An acid-rich helical surface is an awkward thing to grip. At this site on cytochrome b562 from an unclassified Gilvimarinus, glutamates and aspartates lie among serines and glutamines, with only modest nonpolar patches of alanine, proline and valine. Carboxylates are costly to pull out of water, so a binder that covers them has to offer something in return.

The target sequence: MKKLLSVLALSLLAVACSKPDPLHESMESMGDSFKAMRESNDLAQMQSDWDAFKEARSVAAAQTMGPEEQKDFEQGMQRLAKLSKVVDAAFASGDVEAVKASLQKLGKVRKKYHDKLKVD

The starting binder, a nanobody: QVQLVESGGGLVQPGRSLRLSCAASGYTYIILLSAWYRQAPGKQRELVASITRSGTTNYADSVKGRFTISRDNGKNTVYLQMNSLKPEDTAVYYCNVNGRSYWGQGTQVTVSS

In silico complex, binder last:
Amino acid sequence: MKKLLSVLALSLLAVACSKPDPLHESMESMGDSFKAMRESNDLAQMQSDWDAFKEARSVAAAQTMGPEEQKDFEQGMQRLAKLSKVVDAAFASGDVEAVKASLQKLGKVRKKYHDKLKVD
Amino acid sequence: QVQLVESGGGLVQPGRSLRLSCAASGYTYIILLSAWYRQAPGKQRELVASITRSGTTNYADSVKGRFTISRDNGKNTVYLQMNSLKPEDTAVYYCNVNGRSYWGQGTQVTVSS
Repeated sequence: MKKLLSVLALSLLAVACSKPDPLHESMESMGDSFKAMRESNDLAQMQSDWDAFKEARSVAAAQTMGPEEQKDFEQGMQRLAKLSKVVDAAFASGDVEAVKASLQKLGKVRKKYHDKLKVD
Repeated sequence: QVQLVESGGGLVQPGRSLRLSCAASGYTYIILLSAWYRQAPGKQRELVASITRSGTTNYADSVKGRFTISRDNGKNTVYLQMNSLKPEDTAVYYCNVNGRSYWGQGTQVTVSS
């Protein structure tokens, strides 16, 4: 993996209040939202978590990883986007069990690419 | 440390309106979702409304058509416009960001004759 910031480690720019890392934050938010949906049976709460997941995926998809990871990253983001249409349809049905079933497919893809990219 | 401060609650008669505000401070993460929850005595805290960074909204069935969630351009303040209030809307209202465990003290809304 290329460490684009390794040269900057020598700088005196280490501040106590670091800027957010949009990739890290969006990936973490996708995980948190996914877990919340799995643990809920309240469709309104699950819809809110799903909206947060989609927002986070969009932010993550706009980020760039190192050259070794970029292809897998883009493929993962694209697969999640395609699966999001299946999840959308499940929410539109109003059936919590249909939503849960669609989340199983989404979860496998997310876990595969999260583990492959070693991103929390 | 993140702080969420809710305001705008009060005692009102049925059919009246209130506007709640929530200011977030000390938050260093990207705010992707802002939400209002409420908790009546003896009940679980429940989602009322949410709004994403891009403006997508979601509402509990019990408040659709009566409540409107919004946020300012700076994205540090979220609002809940509550119209046509009913006694069943009586609760402490809390705001929340990104589904995290940060909760303020909330603001009391009481709808009673």

Every structure and outcome here comes from a structure prediction model, and none has been tested in the lab. Residues are numbered sequentially along each chain, rather than by an antibody scheme. A script picks the swaps, and each variant is built from and compared with the incumbent, the best design so far.

## Variant 1: I31S

Swapping isoleucine for serine in CDR1, I31S, gives a design that ranks lower. Neither side chain keeps a steady hold on the target, yet contacts disappear elsewhere: binder Arg53 stops packing against target Glu55, and binder Arg100 loses its salt bridge to target Glu25. Ile31 may help shape the loops that do the binding. The starting design remains the incumbent.

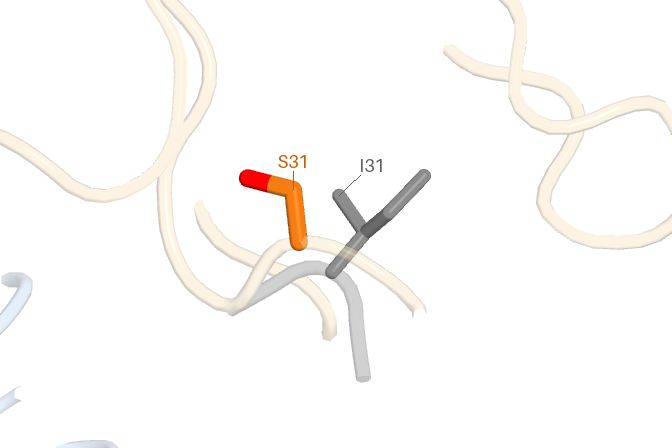
The I31S swap, with the old side chain gray and the new one orange; target residues, blue in these close-ups, are too distant to appear here. The close-ups each come from a single predicted structure, whose polar contacts are dashed; some don't hold up in repeat predictions, and the text doesn't count them.

## Variant 2: S54R

With S54R in CDR2, predicted affinity is lower. The binder's Ser54 hydrogen-bonds to target Glu55 through both backbone and side chain, whereas arginine only grazes target Glu55 and Ser58. Binder Leu47 gains packing against target Ser48, but binder Arg53 loses its contact with Glu55. A positive charge near an acid is apparently a poor trade for well-placed hydrogen bonds, and Ser54 stays.

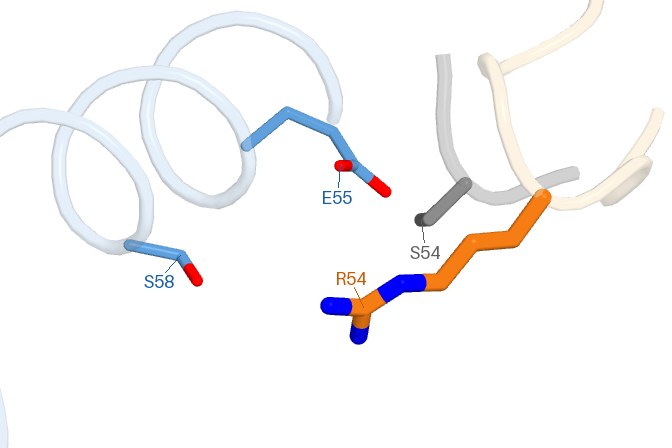
The S54R swap beside target Glu55 and Ser58.

## Variant 3: R53Y

The neighbouring CDR2 swap, R53Y, is expected to reduce affinity sharply. Arg53 lies against target Glu55, and with tyrosine there the model cannot place the binder with confidence. A flexible, positively charged chain plausibly suits this acidic spot better than a stiff, neutral ring. The arginine is kept.

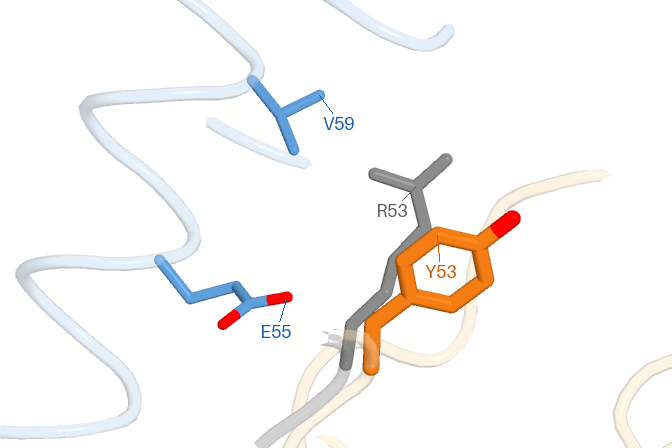
The R53Y swap with target Glu55 and Val59.

## Variant 4: L32H

Back in CDR1, L32H ranks far lower. The binder's Leu32 rests on target Glu55 and Ala56, where it can meet the glutamate's hydrocarbon stem and the alanine's methyl group. The histidine variant has no reliable docking arrangement, suggesting that a flat, polar ring fits this patch poorly. It is discarded.

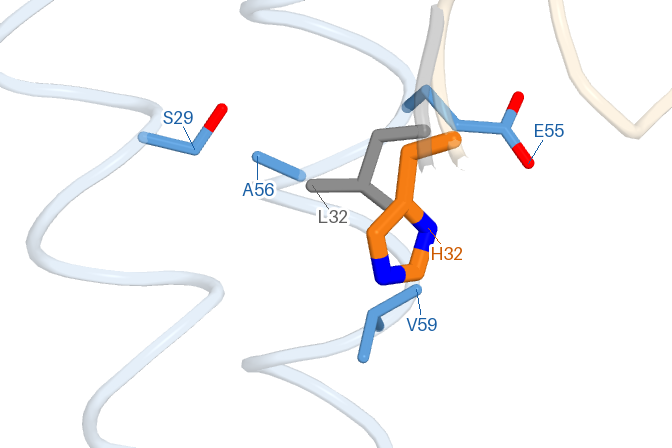
L32H laid onto the incumbent's pose, with target Ser29, Glu55, Ala56 and Val59.

## Variant 5: L32R

Arginine at the same position, L32R, also leaves predicted affinity much lower. Leucine's packing against target Glu55 and Ala56 gives way to an uncertain placement of the whole binder. Taken with the histidine result, this suggests that position 32 needs nonpolar contact, however acidic its surroundings. The incumbent is unchanged.

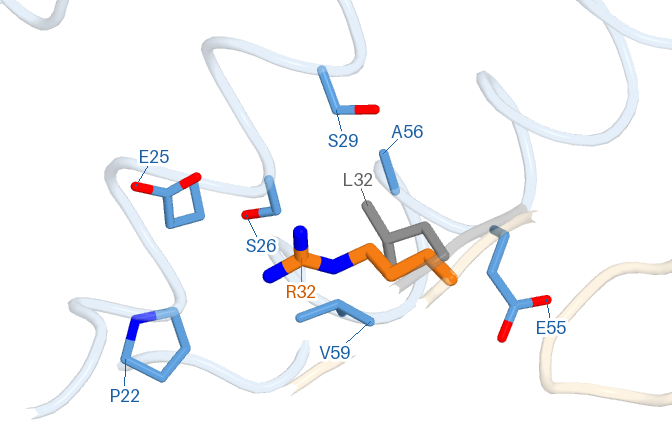
L32R laid onto the incumbent's pose, among target residues including Glu25, Ser29, Glu55 and Ala56.

## Variant 6: S54Y

The modelled interface deteriorates badly with S54Y in CDR2. Serine's hydrogen bonds to target Glu55 have no identifiable replacement, because the new complex is too uncertain to read. Tyrosine keeps a hydroxyl but carries it much farther from the backbone. Since arginine also loses here, the position probably needs a short donor that lets the backbone approach the carboxylate. Ser54 stays again.

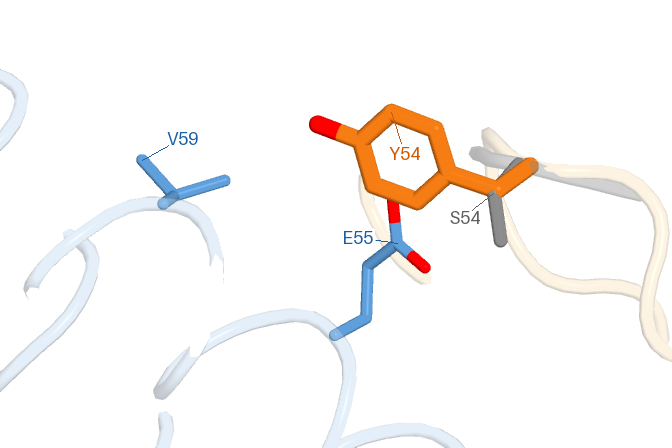
S54Y superimposed on the incumbent's pose, near target Glu55 and Val59.

## Variant 7: R53D

Reversing a CDR2 charge with R53D ranks far lower. Where arginine leans on target Glu55, aspartate would put one carboxylate near another, and the model finds no convincing pose. Repulsion may contribute, but neutral tyrosine also does badly, so losing arginine's reach and positive charge is the likelier common cause. The swap is dropped.

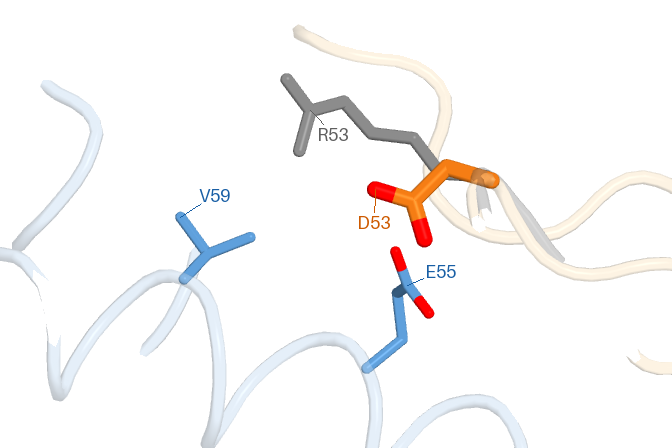
R53D laid onto the incumbent's pose, beside target Glu55 and Val59.

## Variant 8: L32Q, T52S and R100S

This variant combines L32Q in CDR1, T52S in CDR2 and R100S in CDR3, and its predicted affinity is far lower. In the incumbent, Leu32 packs against target Glu55 and Ala56, Thr52 sits on target Asp51 and Glu55, and Arg100 forms salt bridges with target Glu25 and Asp32.

The swaps make a nonpolar side chain polar, remove a methyl group and delete a charge, leaving no dependable pose. The blame cannot be assigned to any one of them, and none is carried forward.

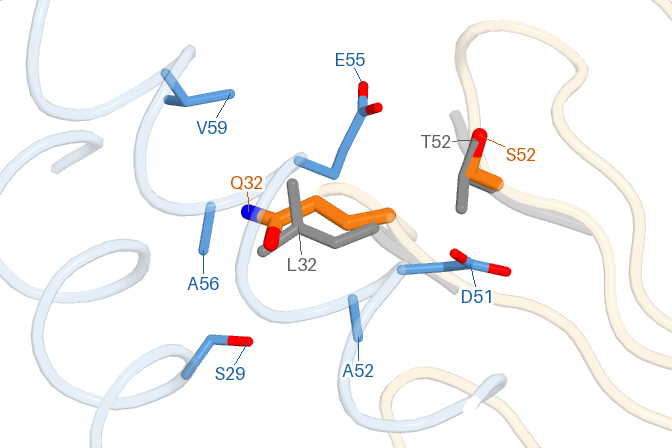
L32Q and T52S laid onto the incumbent's pose, with target residues including Asp51, Ala52, Glu55 and Ala56.

## Variant 9: Y29G

Removing a CDR1 side chain with Y29G is expected to enhance affinity. Tyr29 packs against target Glu25, while glycine only brushes target Pro20 and Glu25, so the contacts do not explain the gain. Glycine may allow a more favourable loop shape, or spare the carboxylate from being covered by a ring. This variant becomes the incumbent.

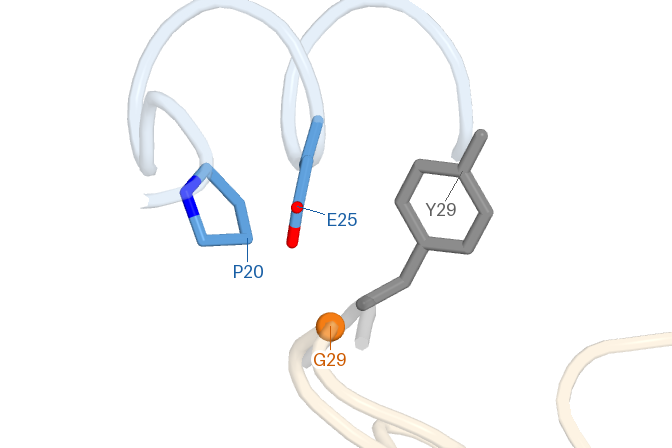
The Y29G swap next to target Pro20 and Glu25.

## Variant 10: N58I

Adding N58I in CDR2 makes the modelled interface deteriorate severely. The binder's Asn58 hydrogen-bonds to the backbone of target Ala44 and lies against target Gln47. Isoleucine is similar in size, but its side chain cannot hydrogen-bond, and the binder's placement becomes doubtful. This polar stretch of helix seems to need a polar partner, and the swap is rejected.

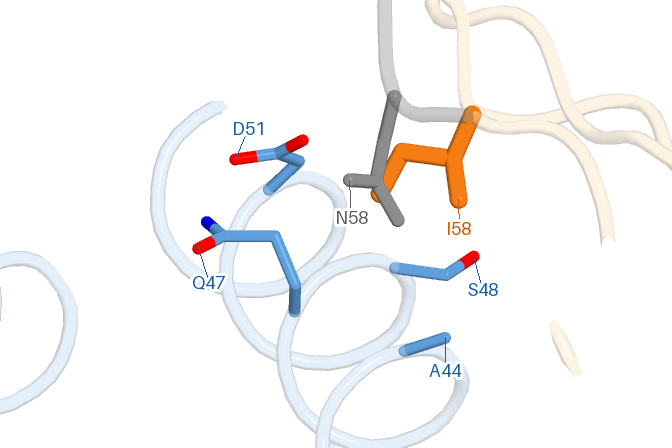
The N58I swap with target Ala44, Gln47, Ser48 and Asp51.

## Variant 11: T52R

Predicted affinity is much lower with T52R in CDR2. Thr52 nestles against target Asp51 and Glu55, acids that could in principle pair with arginine, yet the variant yields no trustworthy pose. A likely reading is that the loop sits too close to the helix to house so long a side chain. Thr52 is retained.

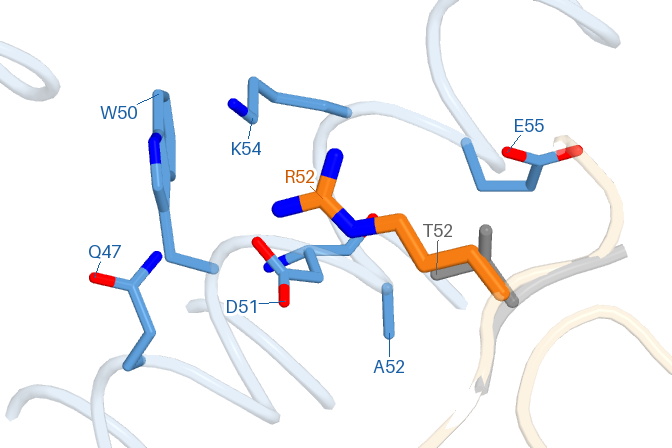
T52R laid onto the incumbent's pose, with target residues including Trp50, Asp51, Lys54 and Glu55.

## Variant 12: R53Y with Gly29

R53Y returns, now in the design carrying Gly29, and again ranks far lower. This time the contacts can be read: tyrosine only skims target Glu55, where arginine packs against it. Binder Arg100 picks up a contact with target Ala36, evidently without making up the difference. The same result in two backgrounds strengthens the case for Arg53, which stays.

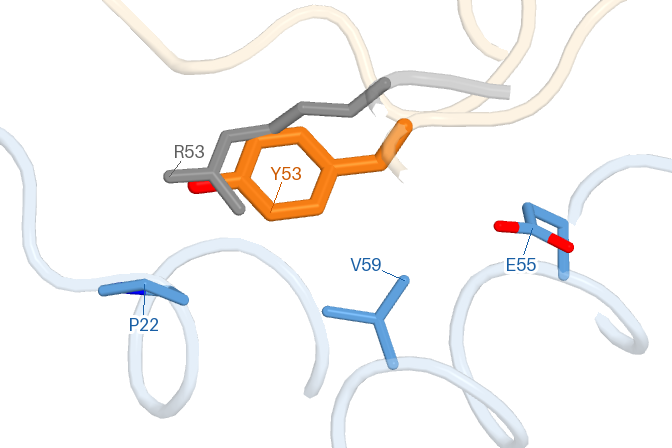
R53Y with the incumbent laid onto the new pose, showing target Pro22, Glu55 and Val59.

## Variant 13: N58K

Placing lysine in CDR2 with N58K is expected to reduce affinity greatly. Asparagine's contacts with target Ala44 and Gln47 are replaced by a glancing touch on target Asp51, and the binder shifts. Its framework Tyr37 loses both hydrogen bond and packing with target Gln45, and its Ser50 loses the hydrogen bond to target Ser48, although its Arg100 gains one to target Ser29.

Alongside the isoleucine result, this suggests that position 58 needs a hydrogen-bonding group on a short side chain. The Y29G design remains the incumbent.

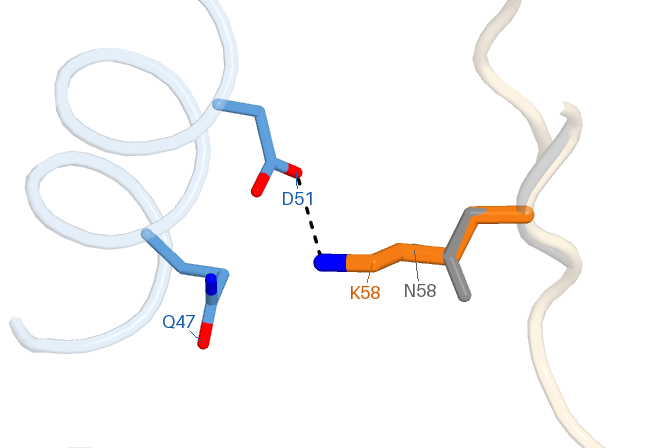
N58K with the incumbent laid onto the new pose, beside target Gln47 and Asp51.

## Variant 14: L32I

With L32I in CDR1, the modelled interface improves. Isoleucine keeps leucine's contacts with target Glu55 and Ala56 and adds packing against target Ala52. Unlike histidine or arginine, it preserves the hydrocarbon character of the position, and branching closer to the backbone appears to fit the helix better. Ile32 joins Gly29 in the new incumbent.

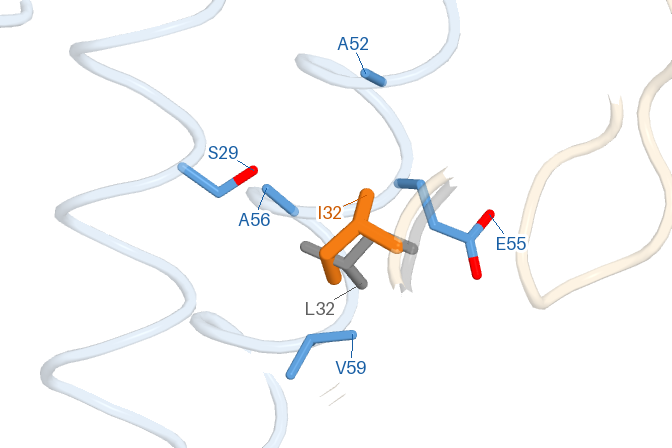
The L32I swap among target Ser29, Ala52, Glu55, Ala56 and Val59.

## Variant 15: T28F, N58T and R100K

T28F in CDR1, N58T in CDR2 and R100K in CDR3 arrive together, and predicted affinity is higher. Phe28 packs against target Pro20, which threonine hardly reaches; aromatic faces commonly pair well with proline rings. Thr58 gives up asparagine's bond to the backbone of target Ala44, but packs against target Gln47 and Ser48 and hydrogen-bonds to target Asp51. That fits the apparent preference for something short and polar.

Arg100 has no persistent target contact in the incumbent by this stage, whereas Lys100 forms salt bridges with target Glu28 and Asp32. Elsewhere, binder Leu47 gains packing against target Gln45, and binder Thr56 against target Asp51. Each swap has a plausible benefit, but none is tested alone, so the credit belongs to the set. All three are carried forward.

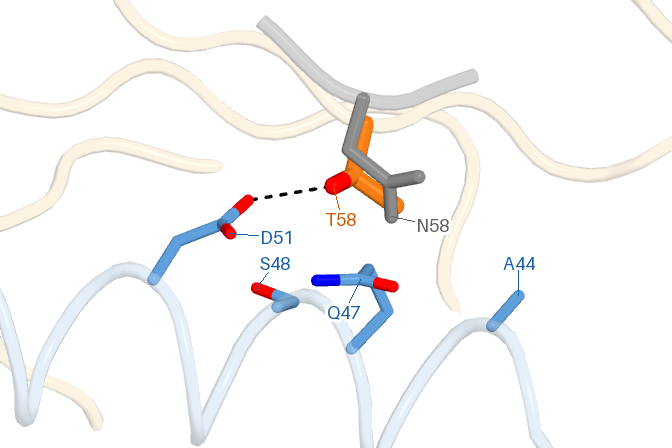
The N58T swap with target Ala44, Gln47, Ser48 and Asp51.

## Variant 16: T56Y

The CDR2 swap T56Y ranks far lower. Thr56 rests against target Asp51, while tyrosine finds no lasting contact. The pose moves, and binder Leu47 comes away from target Ala44. The ring may be too bulky for the close approach that threonine permits, and the incumbent keeps Thr56.

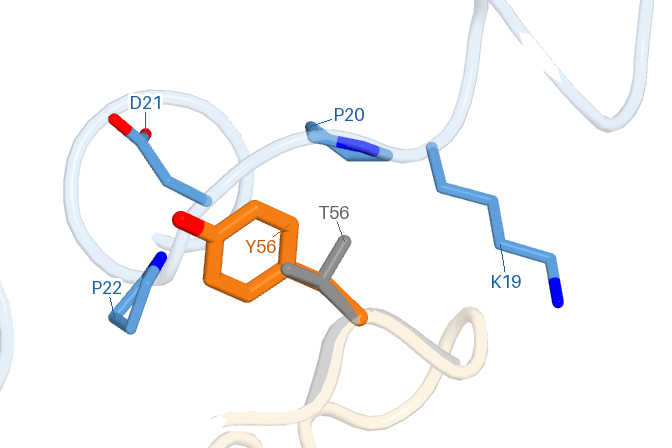
T56Y with the incumbent laid onto the new pose, showing target Lys19, Pro20, Asp21 and Pro22.

## Variant 17: Y59H

At the end of CDR2, Y59H leaves predicted affinity essentially unchanged. Tyr59 makes only faint contact with target Ala44, and histidine makes none that persists. Binder Thr58 loses its packing against target Ser48, with little apparent cost. Position 59 seems peripheral, and with no clear gain the incumbent stands.

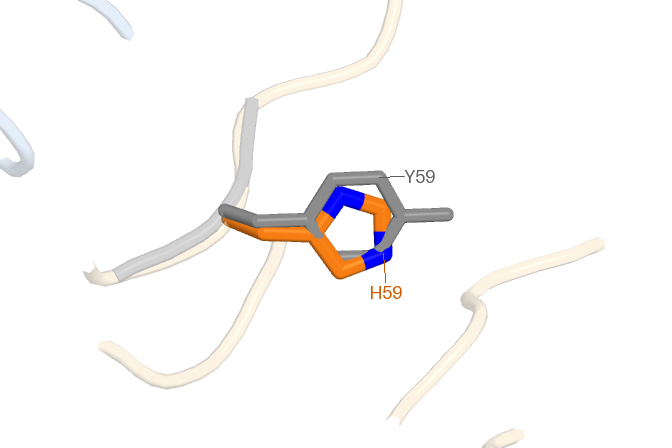
The Y59H swap, with no target residue near enough to be drawn.

## The final design

The best design overall is variant 15, which carries T28F, Y29G, L32I, N58T and R100K. It ranks far higher than the starting nanobody, and its interface is predicted with confidence.

Its sequence: QVQLVESGGGLVQPGRSLRLSCAASGYFGIIILSAWYRQAPGKQRELVASITRSGTTTYADSVKGRFTISRDNGKNTVYLQMNSLKPEDTAVYYCNVNGKSYWGQGTQVTVSS

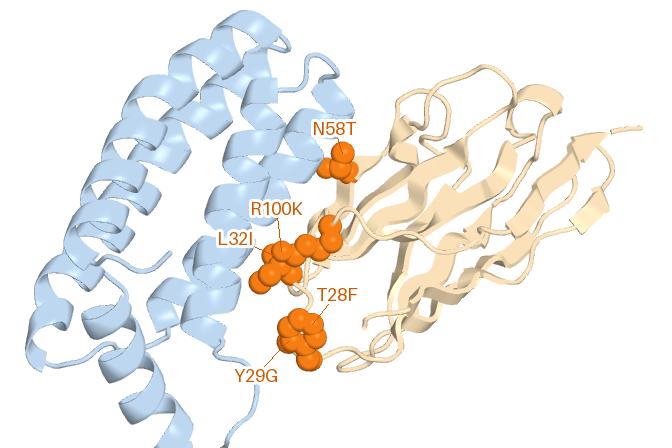
The final complex, with the target pale blue, the binder pale orange and the side chains that differ from the start as orange spheres.

## What this target wants

The predictions favour a close fit around the target helix running from Ala44 to Val59, centred on Glu55. Binder Thr52 and Ser54 hydrogen-bond to that glutamate while Arg53 lies against it. Binder Thr56 and Thr58 engage target Asp51, and binder Ser50 bonds to target Ser48. CDR2 is therefore best served by short hydroxyl-bearing side chains, with arginine kept at position 53.

Nonpolar packing completes the modelled grip. Position 32 favours a branched hydrocarbon, with isoleucine covering target Ala52, Glu55, Ala56 and Val59 in the final design, helped by binder Leu33 on Ala52. The framework contributes too, through Tyr37 on target Gln45 and Leu47 on target Ala44 and Gln45.

Across the rest of the site, binder Phe28 and Ile30 meet target Pro20 and Pro22 respectively, and binder Lys100 pairs with target Glu28 and Asp32, though Phe28, Thr58 and Lys100 are supported only as a group. At binder position 29, glycine is preferred to tyrosine.

In the binder, the predictions argue against long or bulky side chains at 52, 54 and 56, polar or charged ones at 32, tyrosine or aspartate at 53, and isoleucine or lysine at 58. Ile31 is worth keeping despite its lack of steady contact. Above all, they discourage adding positive charge simply because the target is acidic: each swap that introduces it at a new position ranks lower.